User: The target is archaeal/vacuolar-type H+-ATPase subunit F: MQFYVISDNIDTRMGMRLAGIDGVVVHEEEEVRNALRNALANRSIGVILMTEKLVRLCDSFVYDIKLNRKTPLIVEIPDRHGTSQITQTISRYVSDAIGVTI

The starting nanobody, numbered sequentially like the target, is: QVQLQESGGGLVQAGGSLRLSCAASGRILSNYAIGWFRQAPGKEREFVAAVRWSDDKTYNADSVKGRFTISRDNAKNTVSLQMNSLKPEDTAVYYCAAYPSHASNLREFAYWGQGTQVTVSS

Folding the sequences together gives this model.
Amino acid sequence: MQFYVISDNIDTRMGMRLAGIDGVVVHEEEEVRNALRNALANRSIGVILMTEKLVRLCDSFVYDIKLNRKTPLIVEIPDRHGTSQITQTISRYVSDAIGVTI
Amino acid sequence: QVQLQESGGGLVQAGGSLRLSCAASGRILSNYAIGWFRQAPGKEREFVAAVRWSDDKTYNADSVKGRFTISRDNAKNTVSLQMNSLKPEDTAVYYCAAYPSHASNLREFAYWGQGTQVTVSS
């Protein structure tokens, strides 16, 4: 099971890369849709991390995934957070997304 | 625990308007959202609109942008969906749901209402 990040900014993408998480930087709705389609086609990806701005840009598609699929998990992350805190906050974002405290 | 009751459904002609209400019994936590979903016969349930409780940010499906407006009334613990310029393809059972705003699986983690029928005649 792998994590994948879809980010609207380079700082988030770079922070995730340092944490060993692959991803892309995209800005337009069709780019986000394509990134989601590609990630959904990759069975190794169990968790997609998305910045909040991109979730809003493709909210129908994201809600459809959350409503109709068990995997991958879609985990929203803040638009602009410091790269130094990304590894410390990933487990919190995942716990919030699945509604459990582990 | 939250219970939800929808109201305001009915029959309307194309181009008309309806206002749906969702009354919540119980406290809505700040990390929750309340949203509207709909399901037409033979189709999967789909997202319509949502409001996040912490900051009142709203989310809308592409198919309803510019036509539907979601709003909340904290004093009455209700969420409303104003539906304008209705089309026959908007015909569905409309469900209200309350869920943690970052939940990854809405069928498992959402509290669902019973639904209200909206029928748009051509």
């Amino acid at each position: 099971m792998q994590f994948y990040v879809i980010s609207d900014n380079i700082d988030t993408r770079m922070g995730m890369r340092l944490a060993g998480i692959d991803g892309v930087v995209v800005h337009e709705e069709e780019e986000v849709r394509n990134a989601l389609r590609n990630a959904l086609a990759n069975r190794s990806i169990g968790v997609i991390l998305m910045t909040e701005k991109l979730v809003r840009l493709c909210d129908s598609f994201v809600y459809d995934i959350k409503l109709n699929r068990k995997t991958p998990l879609i985990v929203e992350i803040p638009d602009r957070h410091g790269t130094s805190q990304i590894t410390q906050t990933i487990s919190r974002y995942v716990s919030d997304a699945i509604g459990v405290t582990i | 625990q939250v219970q939800l009751q929808e109201s305001g459904g009915g029959l309307v002609q194309a181009g008309g308007s309806l206002r749906l209400s969702c009354a919540a019994s119980g406290r809505i936590l700040s990390n929750y959202a309340i949203g509207w979903f709909r399901q037409a016969p033979g189709k999967e349930r789909e997202f319509v609109a949502a409001v996040r409780w912490s900051d009142d940010k709203t989310y809308n499906a592409d198919s309803v942008k510019g036509r539907f407006t979601i709003s909340r009334d904290n004093a009455k613990n209700t969420v409303s969906l104003q539906m304008n310029s209705l089309k026959p393809e908007d015909t569905a059972v409309y469900y209200c749901a309350a869920y943690p705003s970052h939940a990854s699986n809405l069928r498992e983690f959402a509290y669902w209402g019973q639904g209200t029928q909206v029928t748009v005649s051509s």

Expert: Every structure and outcome here is computed, and none is confirmed by experiment.

User: Nanobody Tyr59, in CDR2, rests against target Arg56. Tyr59→Trp would impair recognition of the target. True?

Expert: Not true; predicted recognition stays steady. Trp59 also rests on Arg56, so the larger ring seems to add little. The starting design remains the baseline.

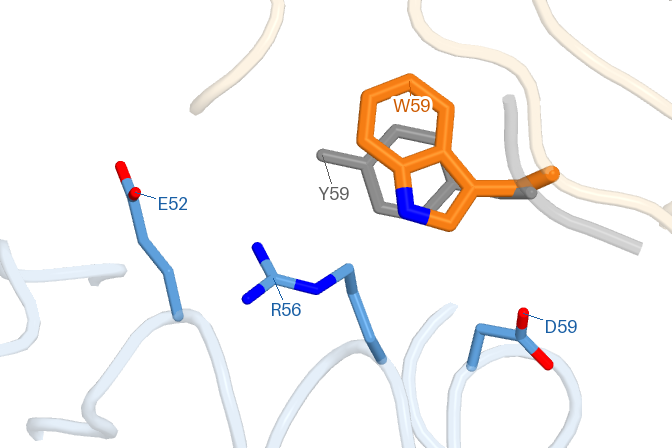
Tyr59→Trp near target Glu52, Arg56 and Asp59, with the old side chain gray, the new one orange and target residues blue. Each close-up shows one of several predicted models, with close polar atoms joined by dashes; some don't hold up in repeat predictions, and the text doesn't count them.

User: Ser104, in CDR3, touches target Leu73 and Ala97 and hydrogen-bonds to the latter's backbone. Is Ser104→Arg a help, a hindrance or neither?

Expert: A predicted help, and this mutant becomes the baseline. Arg104 lies against target Lys70 and hydrogen-bonds to its backbone, while nanobody Tyr59 gains target Val55 and Glu76. The benefit may come from both the longer side chain and a reseated binder.

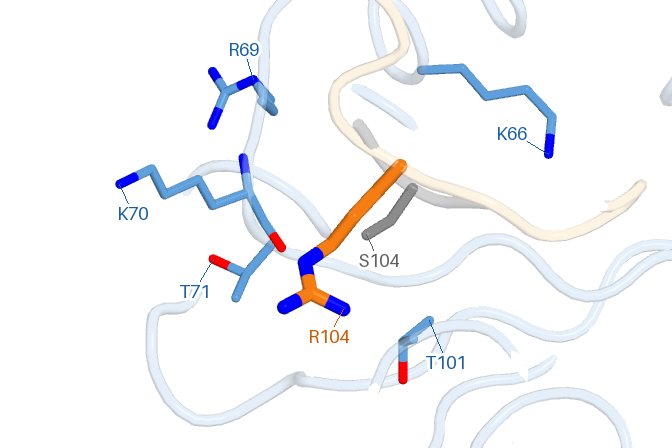
Ser104→Arg near target Lys66, Arg69 and Lys70, with the old binder overlaid on the new pose.

User: Tyr59 now contacts target Val55, Asp59, Tyr63 and Glu76, hydrogen-bonding to the last. Does Tyr59→Leu make a better or a worse binder?

Expert: A far worse one in the prediction, with no reliable placement on the target. Leucine lacks the flat ring and hydroxyl that probably secure this spot. The baseline stands.

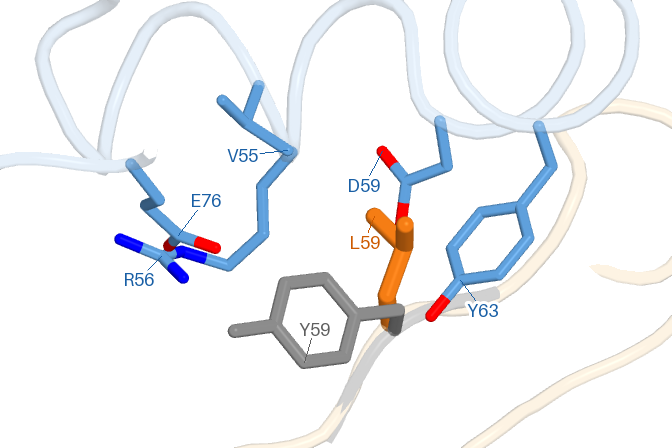
Tyr59→Leu overlaid on the earlier pose, near target Val55, Tyr63 and Glu76.

User: Leu106, in CDR3, nestles against target Tyr63, Lys66 and Leu67, with a backbone hydrogen bond to Lys66. Leu106→Ser would impair recognition. True?

Expert: True, predicted recognition suffers severely, and no convincing complex emerges. Small, polar serine presumably cannot cover this hydrophobic patch, so leucine stays.

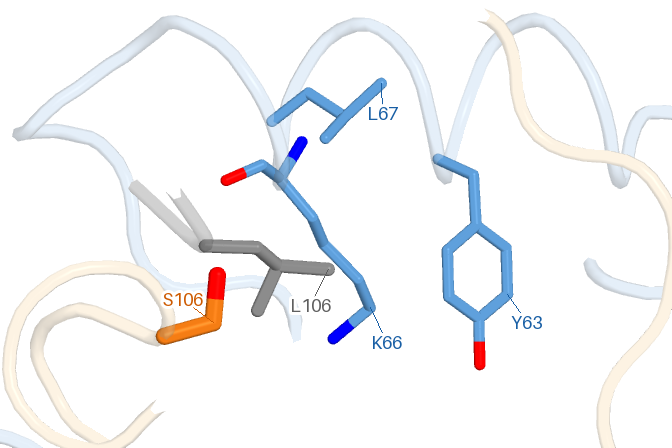
Leu106→Ser overlaid on the earlier pose, near target Tyr63, Lys66 and Leu67.

User: Tyr99, in CDR3, both packs against and hydrogen-bonds to target Tyr63. What is the verdict on Tyr99→Asp?

Expert: A major predicted hindrance, so Tyr99 stays. The mutant finds no dependable binding position, probably because aspartate removes ring packing and brings a charge to a largely nonpolar surface.

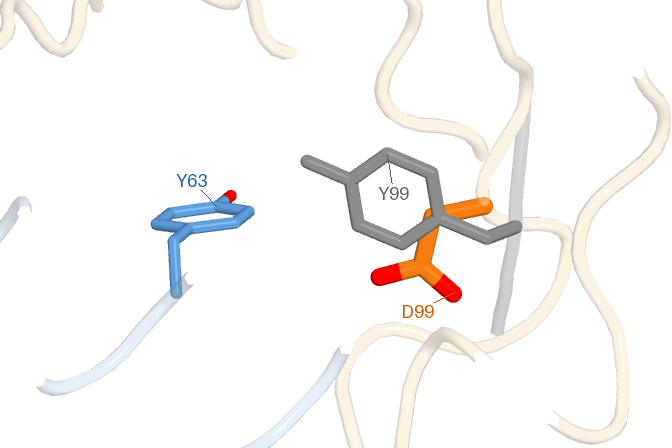
Tyr99→Asp beside target Tyr63.

User: Back at Leu106, on target Tyr63, Lys66 and Leu67, is the binder better or worse with Leu106→Ile?

Expert: Better, as modelled, and this is the new baseline. Ile106 keeps the same contacts, and nanobody Arg107 gains a backbone hydrogen bond with target Leu67. Isoleucine is similarly hydrophobic, and its branching next to the backbone may steady the loop.

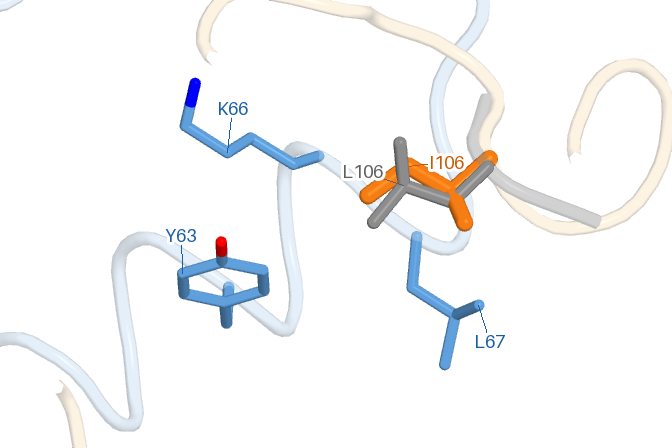
Leu106→Ile beside target Tyr63, Lys66 and Leu67.

User: Ala103, in CDR3, only grazes target Lys66 and Leu73. Ala103→Gly would impair recognition. True?

Expert: True, computed recognition is impaired, and the baseline holds. Gly103 gains a backbone hydrogen bond with target Ile74, but nanobody Arg104 and Asn105 lose theirs to target Lys66, Arg69 and Lys70. In this setting, glycine may let the loop slip.

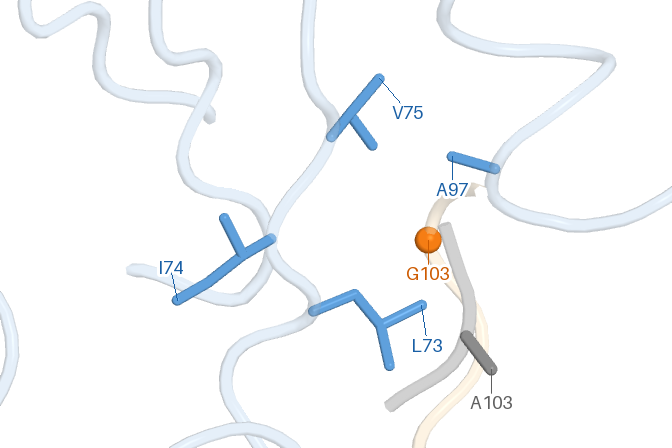
Ala103→Gly near target Leu73, Ile74 and Val75, with the old binder overlaid on the new pose.

User: Arg104 touches target Leu73 and hydrogen-bonds to the backbone of Lys70. Does Arg104→Met help or hinder?

Expert: Neither, really, by prediction, so arginine stays. Met104 gives up that bond but lies against target Ile65, Lys66, Lys70, Leu73 and Ile74. Hydrophobic contact seems to compensate, suggesting that length matters more here than charge.

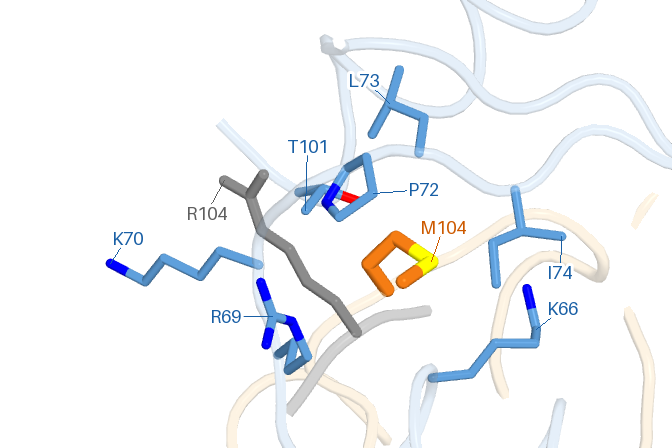
Arg104→Met near target Lys66, Lys70, Leu73 and Ile74.

User: Ala103 brushes target Lys66 and Leu73, while Phe109, also in CDR3, has no consistent contact. Do Ala103→Gly and Phe109→Leu together make a better or a worse binder?

Expert: A better predicted binder, and both enter the baseline. Gly103 only skims target Lys66, Leu73 and Ala97, and Leu109 has no regular partner, so contacts do not explain the gain. Since glycine alone fares worse, Leu109 may alter how the loop sits, but it is never tested alone.

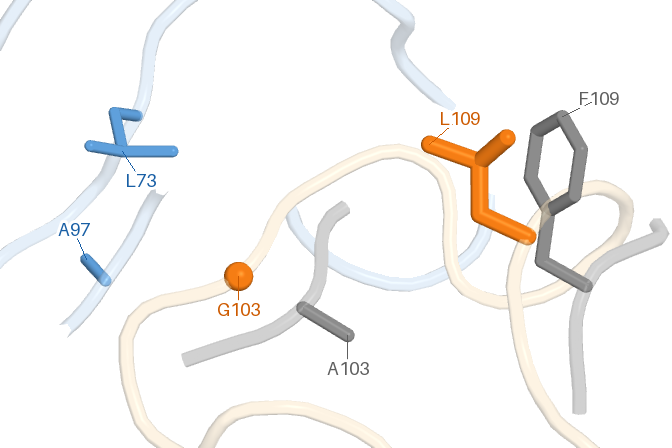
Ala103→Gly and Phe109→Leu near target Leu73 and Ala97.

User: Tyr99 holds target Tyr63, and Glu108, in CDR3, scarcely reaches target Lys70. Tyr99→Pro with Glu108→Gln would impair recognition. True?

Expert: True, drastically so in the prediction, which yields no trustworthy complex. Both are dropped. Proline removes the aromatic contact and constrains the backbone, making it the likelier cause, though the pair cannot be separated.

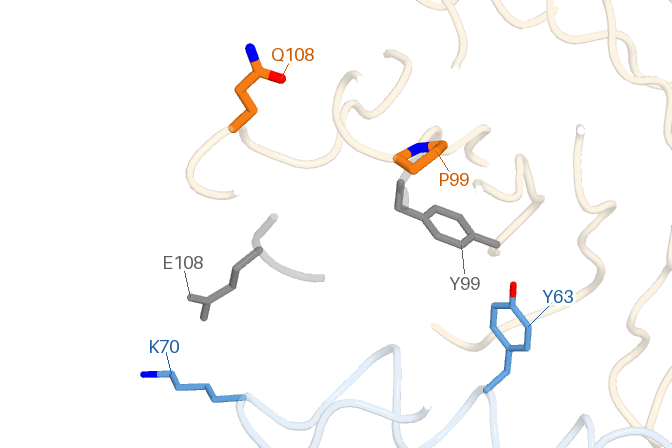
Tyr99→Pro and Glu108→Gln overlaid on the earlier pose, near target Tyr63 and Lys70.

User: On this baseline, Tyr59 contacts target Val55, Asp59, Tyr63 and Glu76. Is Tyr59→Trp a help, a hindrance or neither now?

Expert: A large predicted hindrance, so tyrosine stays. Trp59 keeps only Tyr63, losing the hydrogen bond to Glu76, and nanobody Phe37 and His102 lose packing too. Tryptophan is tolerated in the starting design, but seems to fit poorly once this position is more closely engaged.

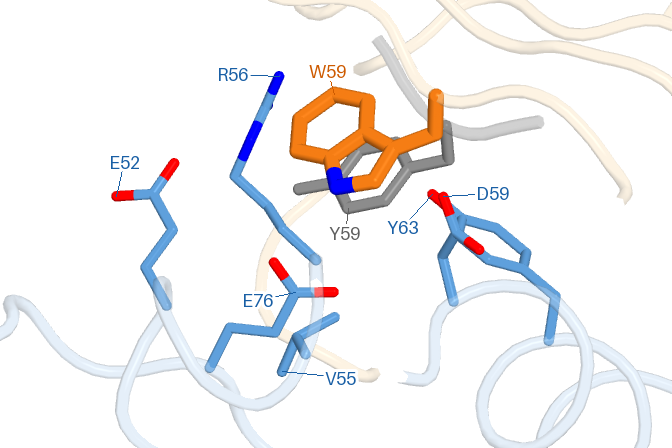
Tyr59→Trp near target Val55, Asp59, Tyr63 and Glu76.

User: Lys57, in CDR2, forms a salt bridge with target Glu52 and touches the like-charged Arg56. Arg107, in CDR3, contacts target Leu67 and hydrogen-bonds to its backbone and to Asn68. Better or worse with Lys57→Ser and Arg107→Thr?

Expert: Much worse, as computed, and neither is kept. Ser57 has no lasting contact, and Thr107 retains only packing on Leu67. The shorter side chains probably cannot reach their polar partners, though either replacement could dominate.

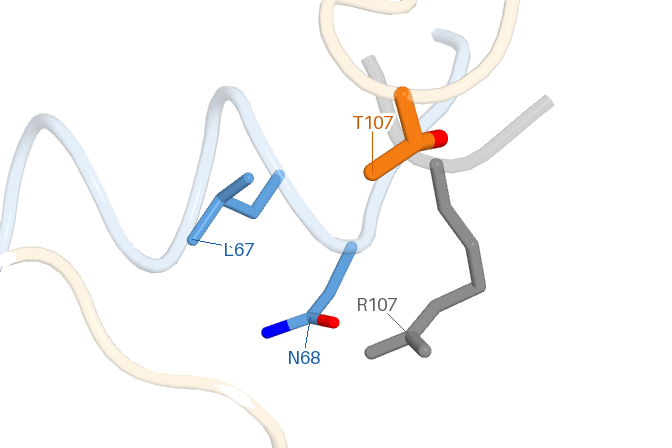
Arg107→Thr beside target Leu67 and Asn68.

User: His102, in CDR3, touches target Val75, Glu76 and Ala97 and hydrogen-bonds to the backbone of Glu76. His102→Gln would impair recognition. True?

Expert: Not true; predicted recognition holds steady, and the baseline is unchanged. Gln102 packs only on Val75 but preserves the hydrogen bond, which may matter more than the ring.

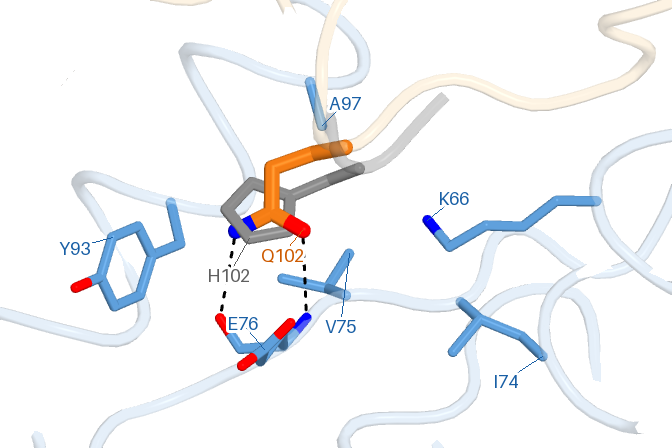
His102→Gln near target Val75, Glu76 and Ala97.

User: With His102 bonded to target Glu76 and Glu108 just grazing target Lys70, what is the verdict on His102→Tyr plus Glu108→Arg?

Expert: A predicted hindrance, so neither carries forward. Tyr102 touches target Val75 and Asp96 but lacks the bond to Glu76, and Arg108 finds no stable partner. That missing bond could explain it, but so could a positive charge near Lys70.

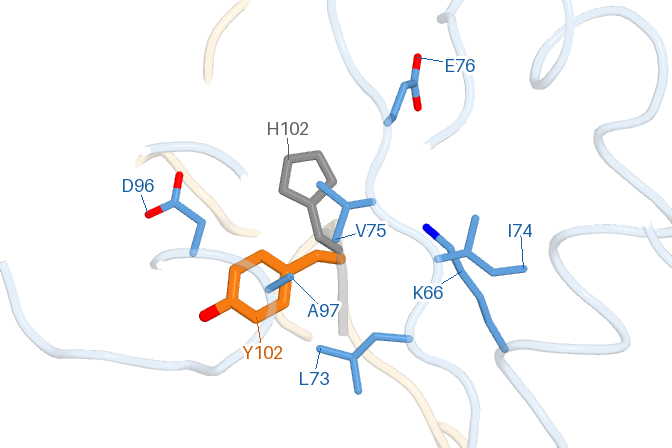
His102→Tyr near target Val75, Glu76 and Asp96.

User: In CDR3, Pro100 lightly touches target Ala97, while Asn105 lies on target Lys70 and makes backbone hydrogen bonds with Lys66 and Arg69. Better or worse with Pro100→Asp and Asn105→Ser?

Expert: Far worse in the prediction, so the baseline stands. Ser105 keeps those bonds and adds another to Arg69, but leaves Lys70. Asp100 grazes the like-charged target Asp96, and nanobody Tyr59 and His102 stop packing on target Glu76. Losing proline's rigidity may unsettle the loop, though neither replacement is isolated.

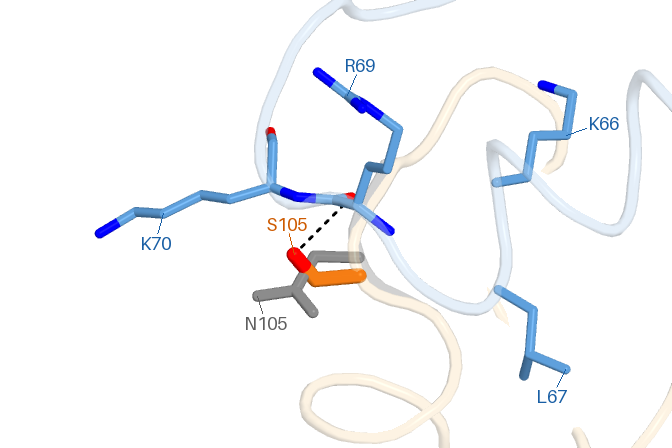
Asn105→Ser near target Lys66, Arg69 and Lys70.

User: Arg52, in CDR2, forms salt bridges with target Glu52 and Glu76, and Tyr99 packs on and hydrogen-bonds to target Tyr63. Arg52→Lys with Tyr99→Phe would impair recognition. True?

Expert: True, modelled recognition falls sharply, and both are discarded. Lys52 keeps both salt bridges. Phe99 still touches Tyr63 but cannot hydrogen-bond, and nanobody Phe37 and Ile106 lose contact with that ring. This points to the missing hydroxyl without clearing lysine.

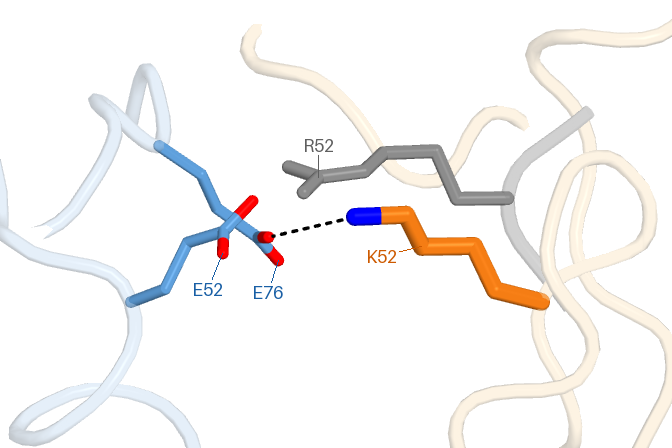
Arg52→Lys beside target Glu52 and Glu76.

User: Tyr59 reaches target Val55, Asp59, Tyr63 and Glu76, and Ile106 covers target Tyr63, Lys66 and Leu67. Do Tyr59→His and Ile106→Asp help or hinder?

Expert: They are predicted to hinder greatly, leaving no credible binding arrangement, so neither is kept. Histidine may be too short for Glu76, and aspartate puts a charge on a hydrophobic patch; either might suffice.

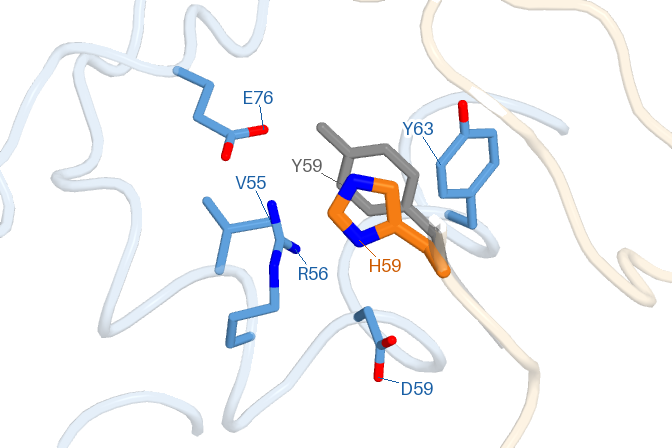
Tyr59→His overlaid on the earlier pose, near target Val55, Tyr63 and Glu76.

User: With Ile106 on that same patch, does Ile106→Gly alone make a better or a worse binder?

Expert: A much worse one, as computed, with no reliable placement. Glycine could still make the backbone bond to target Lys66, so lost hydrophobic bulk or added flexibility is the likely cause. Isoleucine stays.

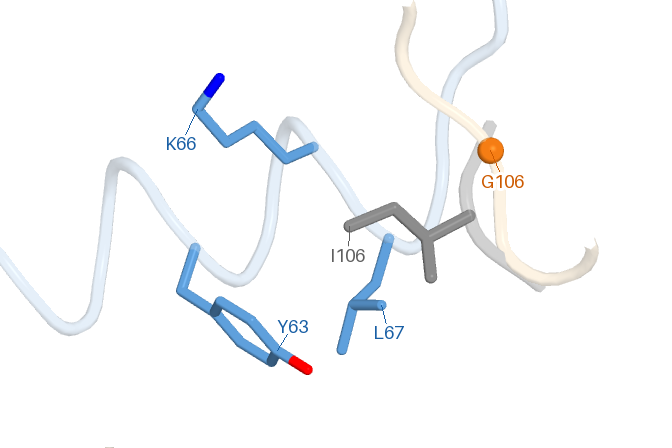
Ile106→Gly beside target Tyr63, Lys66 and Leu67.

User: Ala50, in CDR2, touches target Tyr63, and Lys57 pairs with target Glu52 beside Arg56. Ala50→Gly with Lys57→Arg would impair recognition. True?

Expert: Not true; predicted recognition is comparable, and the baseline stays. Gly50 loses Tyr63, while Arg57 forms a salt bridge with target Glu76 and hydrogen-bonds to the backbone of Glu52. Gains and losses may cancel.

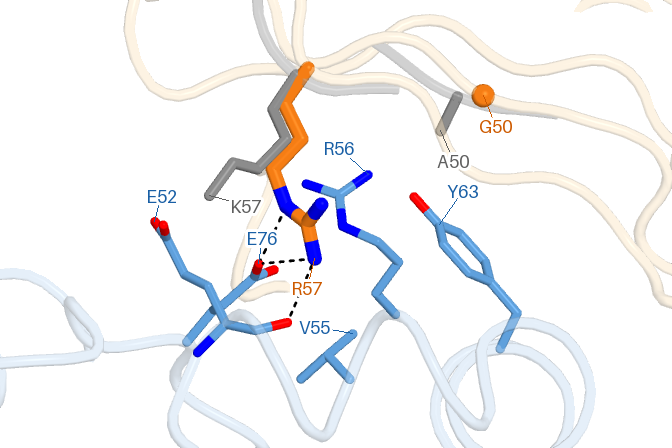
Lys57→Arg and Ala50→Gly near target Glu52, Tyr63 and Glu76.

User: Which design comes out best overall?

Expert: The one carrying Ala103→Gly, Ser104→Arg, Leu106→Ile and Phe109→Leu. It is predicted to bind far better than the start, with moderate confidence in its interface.

Its sequence is: QVQLQESGGGLVQAGGSLRLSCAASGRILSNYAIGWFRQAPGKEREFVAAVRWSDDKTYNADSVKGRFTISRDNAKNTVSLQMNSLKPEDTAVYYCAAYPSHGRNIRELAYWGQGTQVTVSS

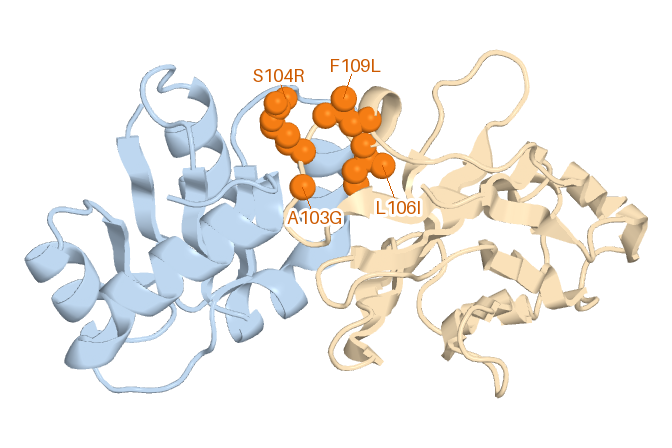
The whole final complex, with the target pale blue, the nanobody pale orange and the changed side chains as orange spheres.

User: What does this target want from a binder?

Expert: The predictions favor hydrophobic cover over the target's helical Tyr63 and Leu67. On the nanobody, that means a branched aliphatic residue at 106, preferably isoleucine, and tyrosine at 99, supported by framework Phe37, Phe47 and Trp112. They also favor Tyr59, whose ring and hydroxyl span target Val55, Tyr63 and Glu76.

Around that core, the favored designs have positive side chains at nanobody 52 and 57 facing target Glu52 and Glu76, histidine or glutamine at 102 bonding to the Glu76 backbone, and long arginine or methionine at 104. Nanobody residues 105 to 107 make backbone hydrogen bonds with target Lys66, Leu67 and Arg69. Gly103 is favored only alongside Leu109.

The predictions argue against small or polar residues at 106, aspartate at 99, and leucine or tryptophan at 59 once its tyrosine engages target Glu76. Paired replacements also suggest caution about removing the Tyr99 hydroxyl, replacing Pro100 or Asn105, and shortening positions 57 and 107.